# A nanobody against RelE, replacement by replacement

RelE is the toxin of a bacterial toxin–antitoxin addiction module. The site considered here centers on its N-terminal strand and the helices beside it, a surface rich in lysine and arginine.

Target sequence: MDVVLSKNATKQFNRLPKTEQSKIRKKLIILKEDPYSGKQLSGNLNGLFSFKTWPFRIIYEINKKKKRVEVSKIAHRQGAYRN

Starting nanobody (VHH): QVQLVESGGGPVEAGGSLRLSCAASGRNLDKIDIAWFRQAPGKEREFLSVLYWSIDLTSIADSVKGRFTMSRDPAKITVYLQMNGLKPEDTAVYYCAAATPDDGGNYSEPESFDDWGQGTQVTVSS

The two are predicted to dock like this:
């Protein structure tokens, strides 16, 4: 399944140290092959998924109509679920 | 400001292949993402693909998946669009576009891009 990132998620990626970027890149590749690898969220975050790469989270949704993973946030776990 | 120059367009028979190039020049080239769009006569610009430069990841629109691939040459700050199995409906002007990641928008929207090339014509005959 194709993986797309929002401009905000890409900006968040670019601000990370190179070592963290490498780990997150590997996780993004995993999402291409298995979109359901992350944990499905509930409540006011219903419909979103979280893929862990400590201490960061990749927040995404699965768009079945467009057959793609849509990454909206790559953030520290303490702020990943806000907004 | 980024300058973009497309090349590699032209006439091609149905079922054929073309490789488009987009050469980028300017400042902060390691901080931009580059996309391909196309615009057929009388239609709006259609998103085809994006390369997230720092991530080294590409995304491709479902409508051309399996036929089109995007790649890069990091030494030249050049991206390519390899187009295989071309059909008459692929006839369009092909544009590359560049954006700096920021807080808004997504890469499937033309409004999200700061700089555009002049375009290269692809004409697929049946």
């Amino acid at each position: 399944m194709d993986v797309v990132l929002s401009k905000n998620a890409t900006k968040q990626f670019n601000r990370l140290p190179k070592t963290e970027q490498s780990k997150i890149r590997k996780k993004l590749i995993i999402l291409k092959e298995d979109p359901y690898s992350g944990k499905q969220l509930s409540g006011n975050l219903n419909g979103l998924f979280s893929f862990k790469t400590w201490p960061f989270r990749i927040i995404y949704e699965i768009n079945k109509k467009k057959k793609r993973v849509e990454v909206s946030k790559i953030a520290h776990r303490q702020g990943a679920y806000r907004n | 400001q980024v300058q973009l120059v497309e090349s590699g367009g032209g006439p091609v028979e149905a079922g054929g292949s073309l490789r488009l190039s987009c050469a980028a020049s300017g400042r902060n080239l390691d901080k931009i993402d580059i996309a391909w769009f196309r615009q057929a006569p009388g239609k709006e610009r259609e998103f085809l693909s994006v390369l997230y430069w720092s991530i080294d990841l590409t995304s491709i629109a479902d409508s051309v998946k399996g036929r089109f691939t995007m790649s890069r040459d990091p030494a030249k700050i050049t991206v390519y669009l390899q187009m295989n199995g071309l059909k008459p409906e692929d006839t369009a002007v092909y544009y590359c576009a560049a954006a700096t990641p920021d807080d808004g928008g997504n890469y499937s929207e033309p409004e999200s891009f700061d700089d555009w090339g002049q375009g290269t014509q692809v004409t697929v005959s049946s």

Residues are numbered sequentially along each chain, with no antibody numbering scheme. Nothing here has been measured: the structures and the outcomes both come from a structure prediction model.

At the start, the nanobody's CDR2 lays Tyr52, Ile55 and Leu57 against the target strand from Val3 to Leu5, while its Asp56 pairs with target Arg25. In CDR3, Asp102 and Asp103 form salt bridges with target Lys7 and Lys11, respectively. Each variant is made from the working design, meaning the best design so far, and is compared with it.

## 1. Ser108Val

Ser108Val, in CDR3, ranks lower than the starting design. The serine has no stable contact with RelE, and with valine the model cannot place the nanobody confidently. The contacts do not explain the result.

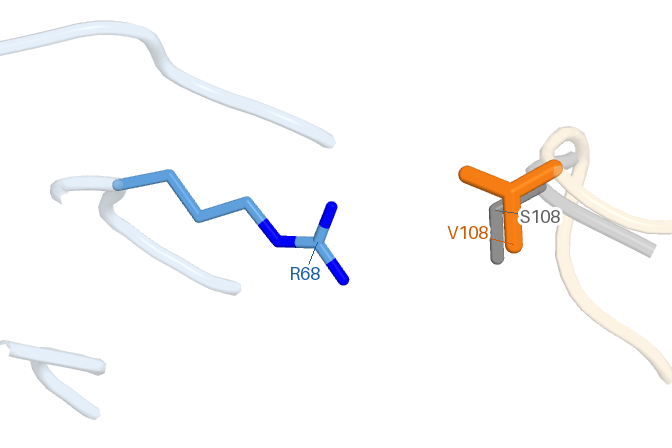
Ser108Val with target Arg68, showing the old side chain in gray, the new one in orange and the target residue in blue. In every panel, a dashed line is a polar contact in that particular model; a bond that most other predictions lack is treated as absent in the text.

## 2. Pro101Gly

The CDR3 replacement Pro101Gly is computed to be unfavorable. Proline rests against Thr10 and Lys11 on a target helix, whereas the glycine variant has no reliable pose. Glycine removes the ring and frees the backbone, so it may cost both packing surface and loop rigidity.

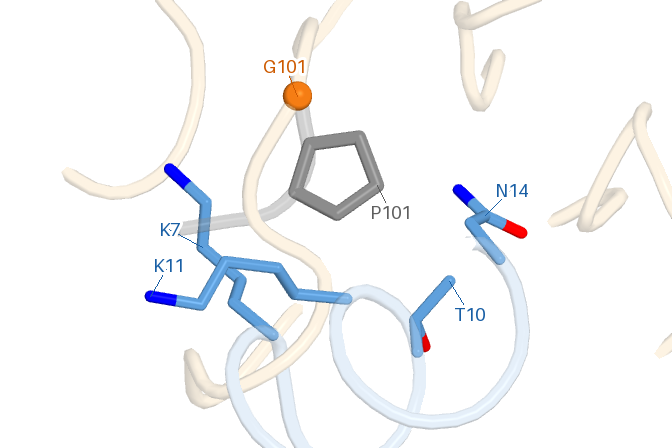
Pro101Gly laid onto the earlier design's pose, with target Lys7, Thr10, Lys11 and Asn14.

## 3. Asp33Ile + Asp56Gly

Together, Asp33Ile + Asp56Gly are predicted to bind worse. Asp33 in CDR1 only grazes target Thr10, while Asp56 in CDR2 holds target Arg25 through a salt bridge and a backbone hydrogen bond. With both carboxylates gone the complex is uncertain, and this variant cannot apportion the loss between them.

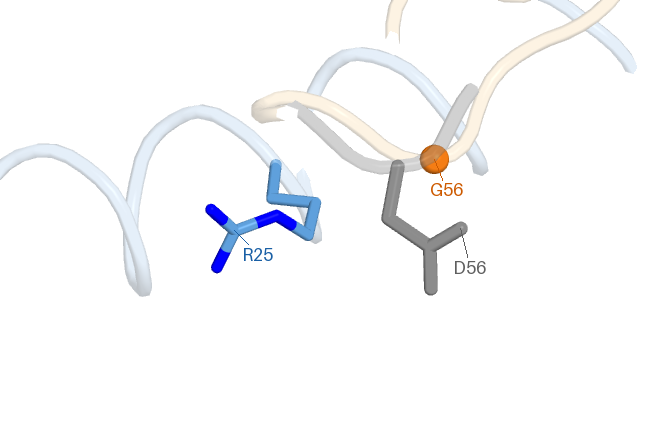
Asp56Gly with target Arg25.

## 4. Asp56Ser

Asp56Ser alone is inferior by the score. Serine remains polar but cannot form aspartate's salt bridge with target Arg25, and no dependable pose emerges. The charge pair probably helps to seat CDR2 in the starting design.

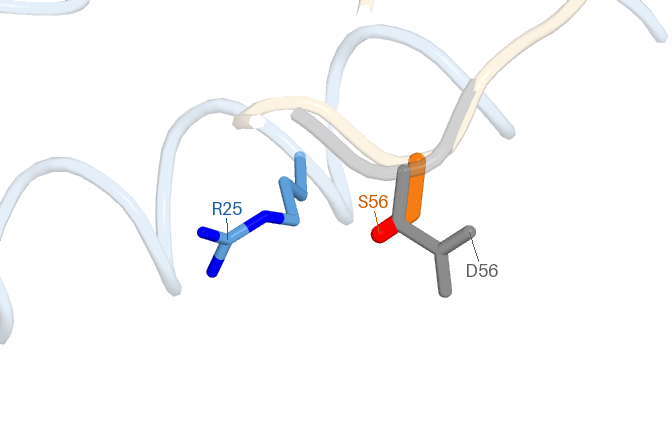
Asp56Ser beside target Arg25.

## 5. Gly104Tyr

With Gly104Tyr, the design ranks lower. This CDR3 glycine just brushes target Lys7, and the tyrosine variant cannot be positioned with confidence. The loop may lack room for a ring here, or may need a backbone conformation that comes easily to glycine.

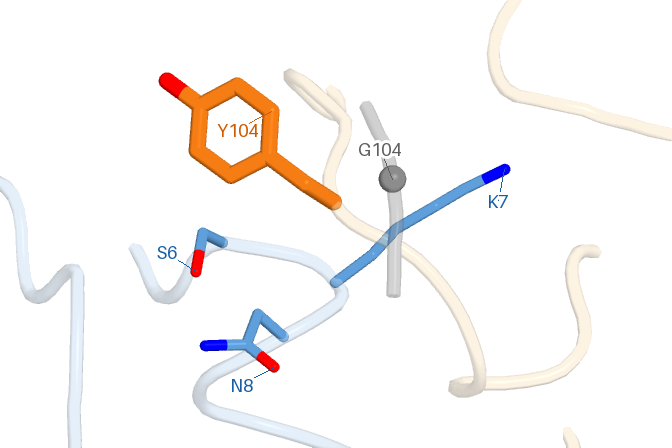
Gly104Tyr with target Ser6, Lys7 and Asn8.

## 6. Ser112Trp

Ser112Trp, later in CDR3, is computed to be unfavorable. The serine is linked to target Lys7 by a backbone hydrogen bond, while the tryptophan variant leaves the docking unresolved. A bulky indole could crowd the CDR3 residues gathered around that lysine.

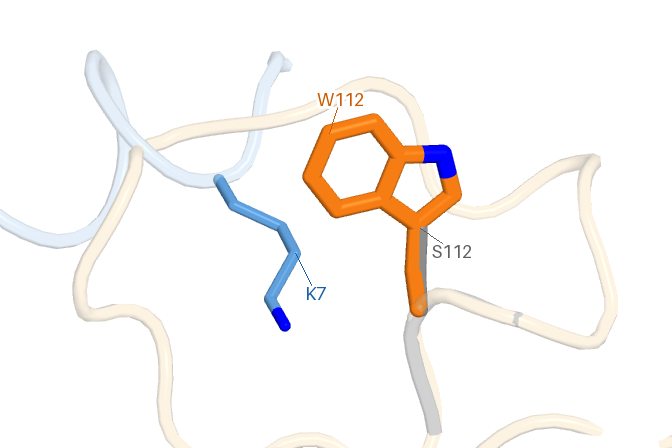
Ser112Trp laid onto the earlier design's pose, with target Lys7.

## 7. Asp33Asn

The Asp33Asn variant is predicted to bind worse, so the starting sequence remains the working design. Asparagine keeps roughly the shape of aspartate without its charge, yet the pose becomes unreliable. The aspartate's faint contact with target Thr10 is too little to account for this.

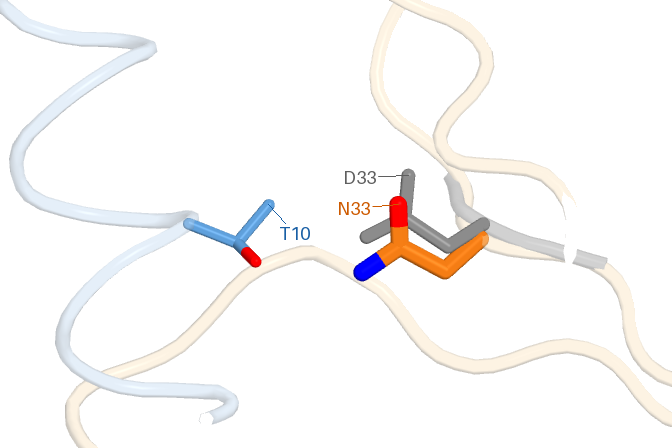
Asp33Asn laid onto the earlier design's pose, with target Thr10.

## 8. Leu57Trp

Leu57Trp, in CDR2, ranks higher and becomes the working design. Leucine packs only against target Val3. Tryptophan keeps that contact, hydrogen bonds to the Val3 backbone, and reaches Arg25, Leu28, Ile29 and Lys32 on the adjacent target helix.

The indole seems well suited to spanning strand and helix: its broad face can cover aliphatic side chains and the stems of basic residues, and its NH can donate to a carbonyl. Elsewhere, binder Ile55 loses its packing against target Leu5, and binder Asp56 loses its salt bridge with Arg25. The new contacts apparently outweigh both losses.

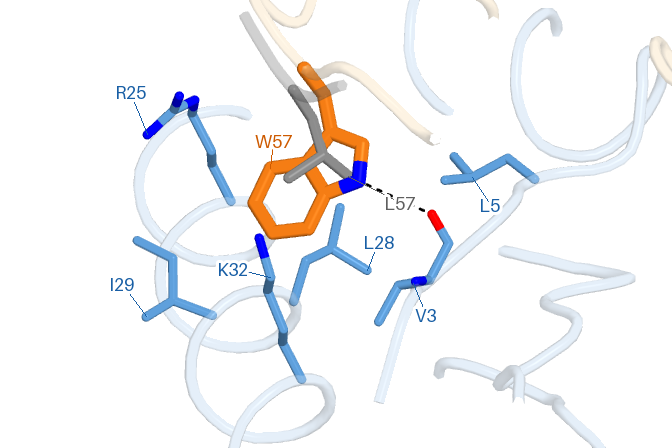
Leu57Trp with target Val3, Leu5, Arg25, Leu28, Ile29 and Lys32.

## 9. Asn106Phe

Asn106Phe, in CDR3, is predicted to bind far better and is carried forward. Asparagine scarcely reaches target Ser6. Phenylalanine lies across Val4, Leu5 and Ser6 of the target's N-terminal strand and Glu70, Val71 and Ser72 of another strand. Burying a flat, nonpolar ring against both strands is the likely source of the gain.

Other contacts appear too. Framework Asp62 forms a salt bridge with target Lys67, binder Asp102 packs against Lys7, and binder Gly104 makes a main-chain hydrogen bond with the backbone of Asn8. This suggests that the ring helps the whole loop settle.

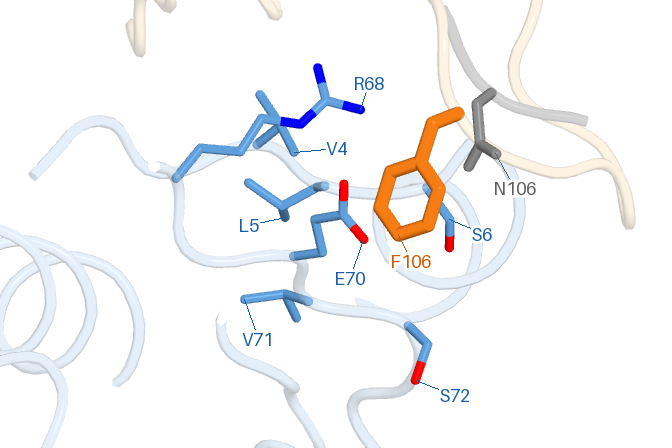
Asn106Phe with target Val4 to Ser6, Arg68 and Glu70 to Ser72.

## 10. Phe106Lys

Phe106Lys is far inferior by the score, and phenylalanine stays. Lysine finds a salt bridge with target Glu70 but gives up the ring's packing across the strands. The Asp102 packing and Gly104 hydrogen bond just gained also disappear, although binder Ser59 and Tyr107 now touch target Val4 and Ser6, respectively. A charge pair on a flexible side chain appears to be a poor substitute for broad nonpolar contact here.

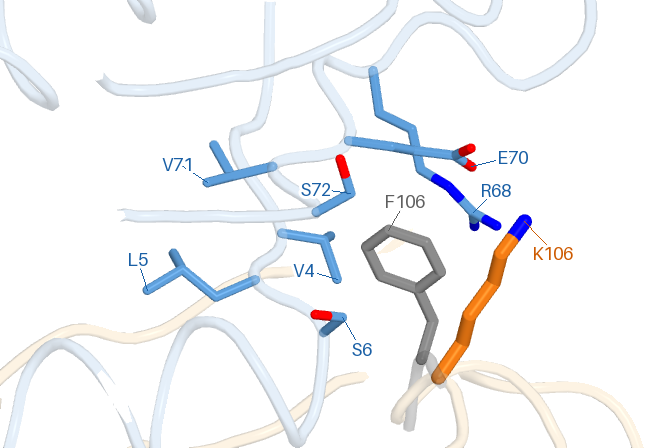
Phe106Lys with target Val4 to Ser6, Arg68 and Glu70 to Ser72.

## 11. Lys31Asn + Ser108Val

The pair Lys31Asn + Ser108Val is computed to be favorable, and both replacements enter the working design. In CDR1, Lys31 has no lasting contact, whereas asparagine hydrogen bonds to target Asn14. In CDR3, Ser108 by now skims target Lys66 and Arg68, and valine packs against Arg68. Binder Ile55 also gains packing against target Arg25.

Ser108Val alone ranks lower on the starting design, so either its effect depends on the replacements adopted since, or Lys31Asn carries the pair. Removing a positive charge near a basic target could help, but neither replacement is isolated in this background.

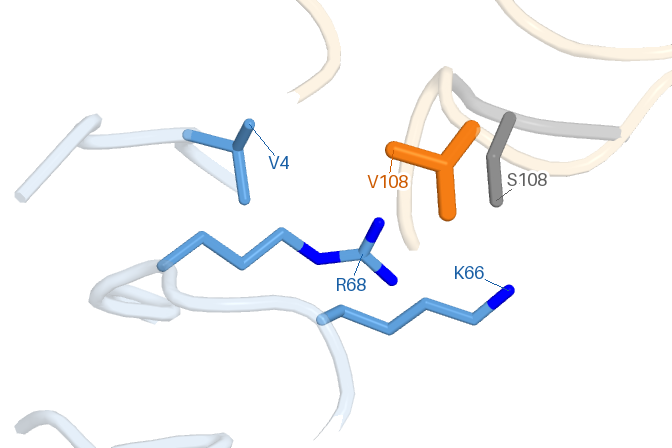
Ser108Val with target Val4, Lys66 and Arg68.

## 12. Asp33Ser + Tyr107Trp

Asp33Ser + Tyr107Trp ranks far lower. In the working design, Asp33 lightly touches target Thr10, and Tyr107 in CDR3 leans on target Lys7. The variant yields no trustworthy complex, and by itself cannot show which replacement is responsible.

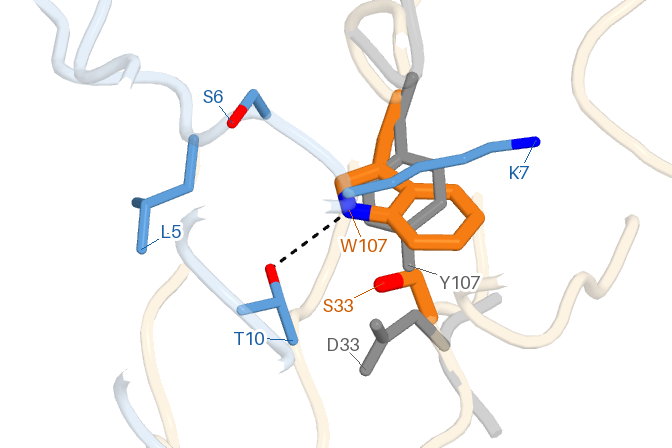
Asp33Ser + Tyr107Trp with target Leu5, Ser6, Lys7 and Thr10.

## 13. Tyr107Trp

On its own, Tyr107Trp is predicted to bind far worse, enough to account for the previous result. Tyrosine's packing against target Lys7 again gives way to an uncertain pose. Being aromatic is evidently not sufficient: the larger indole may not fit, or the phenolic hydroxyl may matter to the loop.

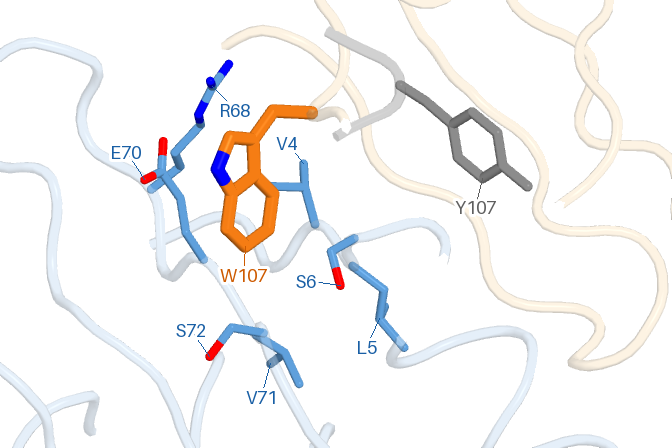
Tyr107Trp with target Val4 to Ser6, Arg68 and Glu70 to Ser72.

## 14. Asp33Ser

Asp33Ser alone ranks about the same and is not adopted. Serine grazes target Thr10 as aspartate does, and binder Tyr107 picks up contact with target Ser6. A negative charge at position 33 therefore seems dispensable in this design, which again points to tryptophan as the cause of the loss in variant 12.

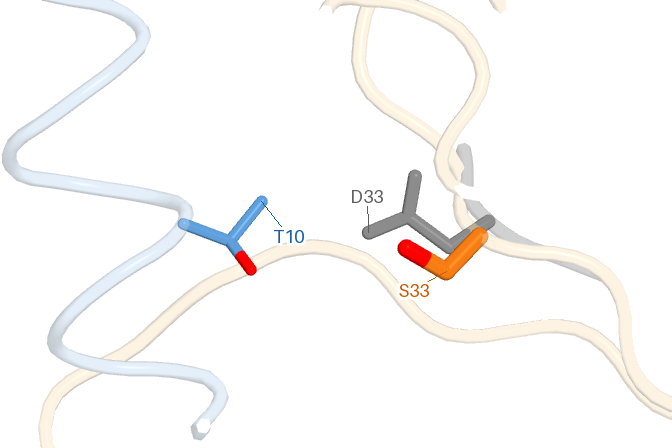
Asp33Ser with target Thr10.

## 15. Ala99Leu

Ala99Leu, near the start of CDR3, is computed to be strongly unfavorable. Alanine makes only glancing contact with target Lys7, and with leucine the model finds no convincing placement. The larger, branched side chain may disturb the way the loop folds around that lysine.

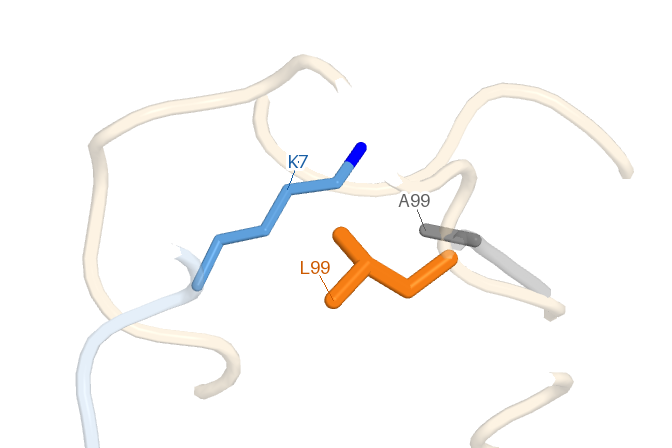
Ala99Leu with target Lys7.

## 16. Asp33Ala

By the score, Asp33Ala is far inferior. Alanine loses even the light touch on target Thr10. Backbone hydrogen bonds from binder Ile60 to target Asp2 and from binder Gly104 to target Asn8 also go, although binder Val108 gains contact with target Val4.

Position 33 probably acts indirectly, perhaps by supporting the neighboring loops. Serine is tolerated and alanine is not, which hints at a role for a side-chain oxygen. Polarity alone is not a full explanation, however, since asparagine ranks lower on the starting design.

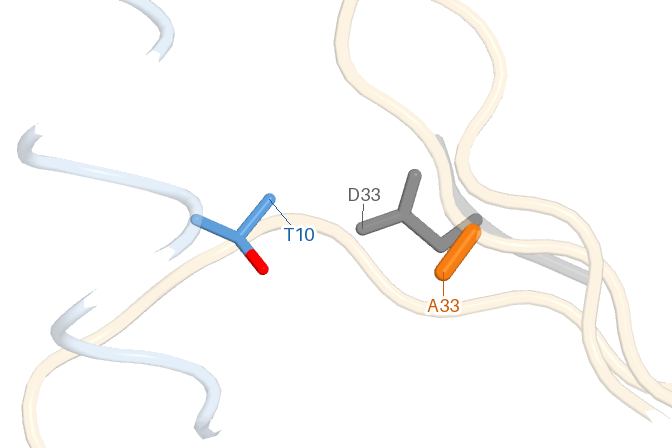
Asp33Ala with target Thr10.

## 17. Pro110Ala

Pro110Ala leaves the ranking essentially unchanged, and the working design keeps proline. Neither residue makes a persistent contact with RelE, and this part of CDR3 does not appear to need the ring's rigidity.

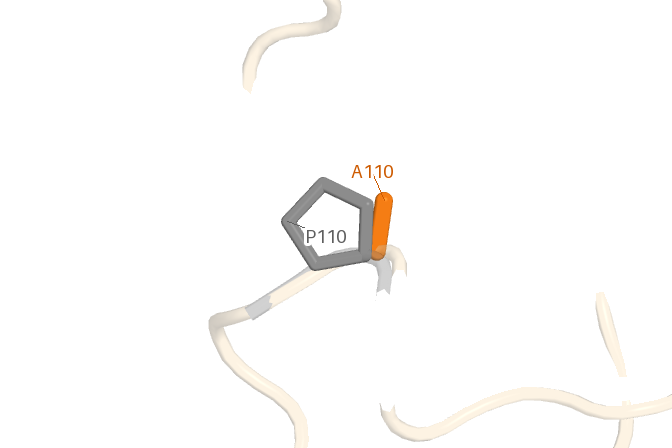
Pro110Ala, with no target residue close enough to be drawn.

## The final design

The best design is variant 11, which carries Lys31Asn + Leu57Trp + Asn106Phe + Ser108Val. It ranks far higher than the start, and its interface is predicted with confidence.

Final sequence: QVQLVESGGGPVEAGGSLRLSCAASGRNLDNIDIAWFRQAPGKEREFLSVLYWSIDWTSIADSVKGRFTMSRDPAKITVYLQMNGLKPEDTAVYYCAAATPDDGGFYVEPESFDDWGQGTQVTVSS

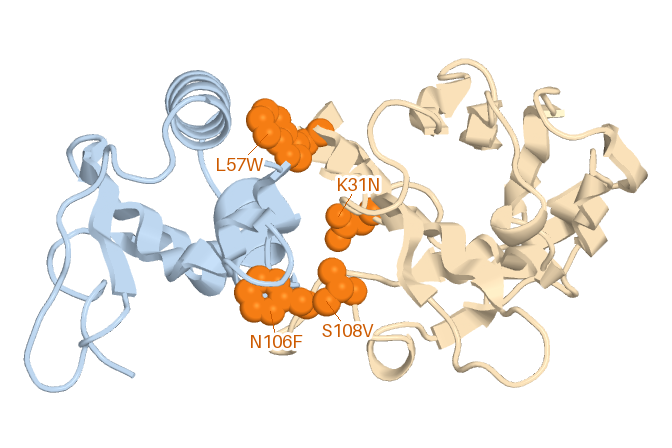
The whole final complex, with the target in pale blue, the binder in pale orange and the side chains that differ from the start as orange spheres.

## What RelE wants from a binder

The predictions favor large aromatic side chains at two places along the target's N-terminal strand. Binder Trp57 joins target Val3 to the helix bearing Leu28, Ile29 and Lys32, and binder Phe106 covers Val4 to Ser6 together with Glu70 to Ser72. Hydrogen bonds from binder Tyr52, Trp57 and Ser59 to the strand's backbone accompany this packing.

The basic residues around the strand are met by carboxylates: binder Asp102, Asp103 and Asp62 pair with target Lys7, Lys11 and Lys67, respectively. A neutral amide at binder position 31, facing target Asn14, and valine at 108, against target Arg68, are favored as a pair.

The predictions also favor leaving the CDR3 residues around target Lys7 and Lys11 as they are: a small Ala99, a rigid Pro101, Gly104, Tyr107 and Ser112. Aspartate is preferred at binder position 56, at least in the starting design, and aspartate or serine at 33. What they disfavor is extra bulk at 99, 104, 107 or 112, glycine at 101, alanine or asparagine at 33, and trading the ring at 106 for a salt bridge.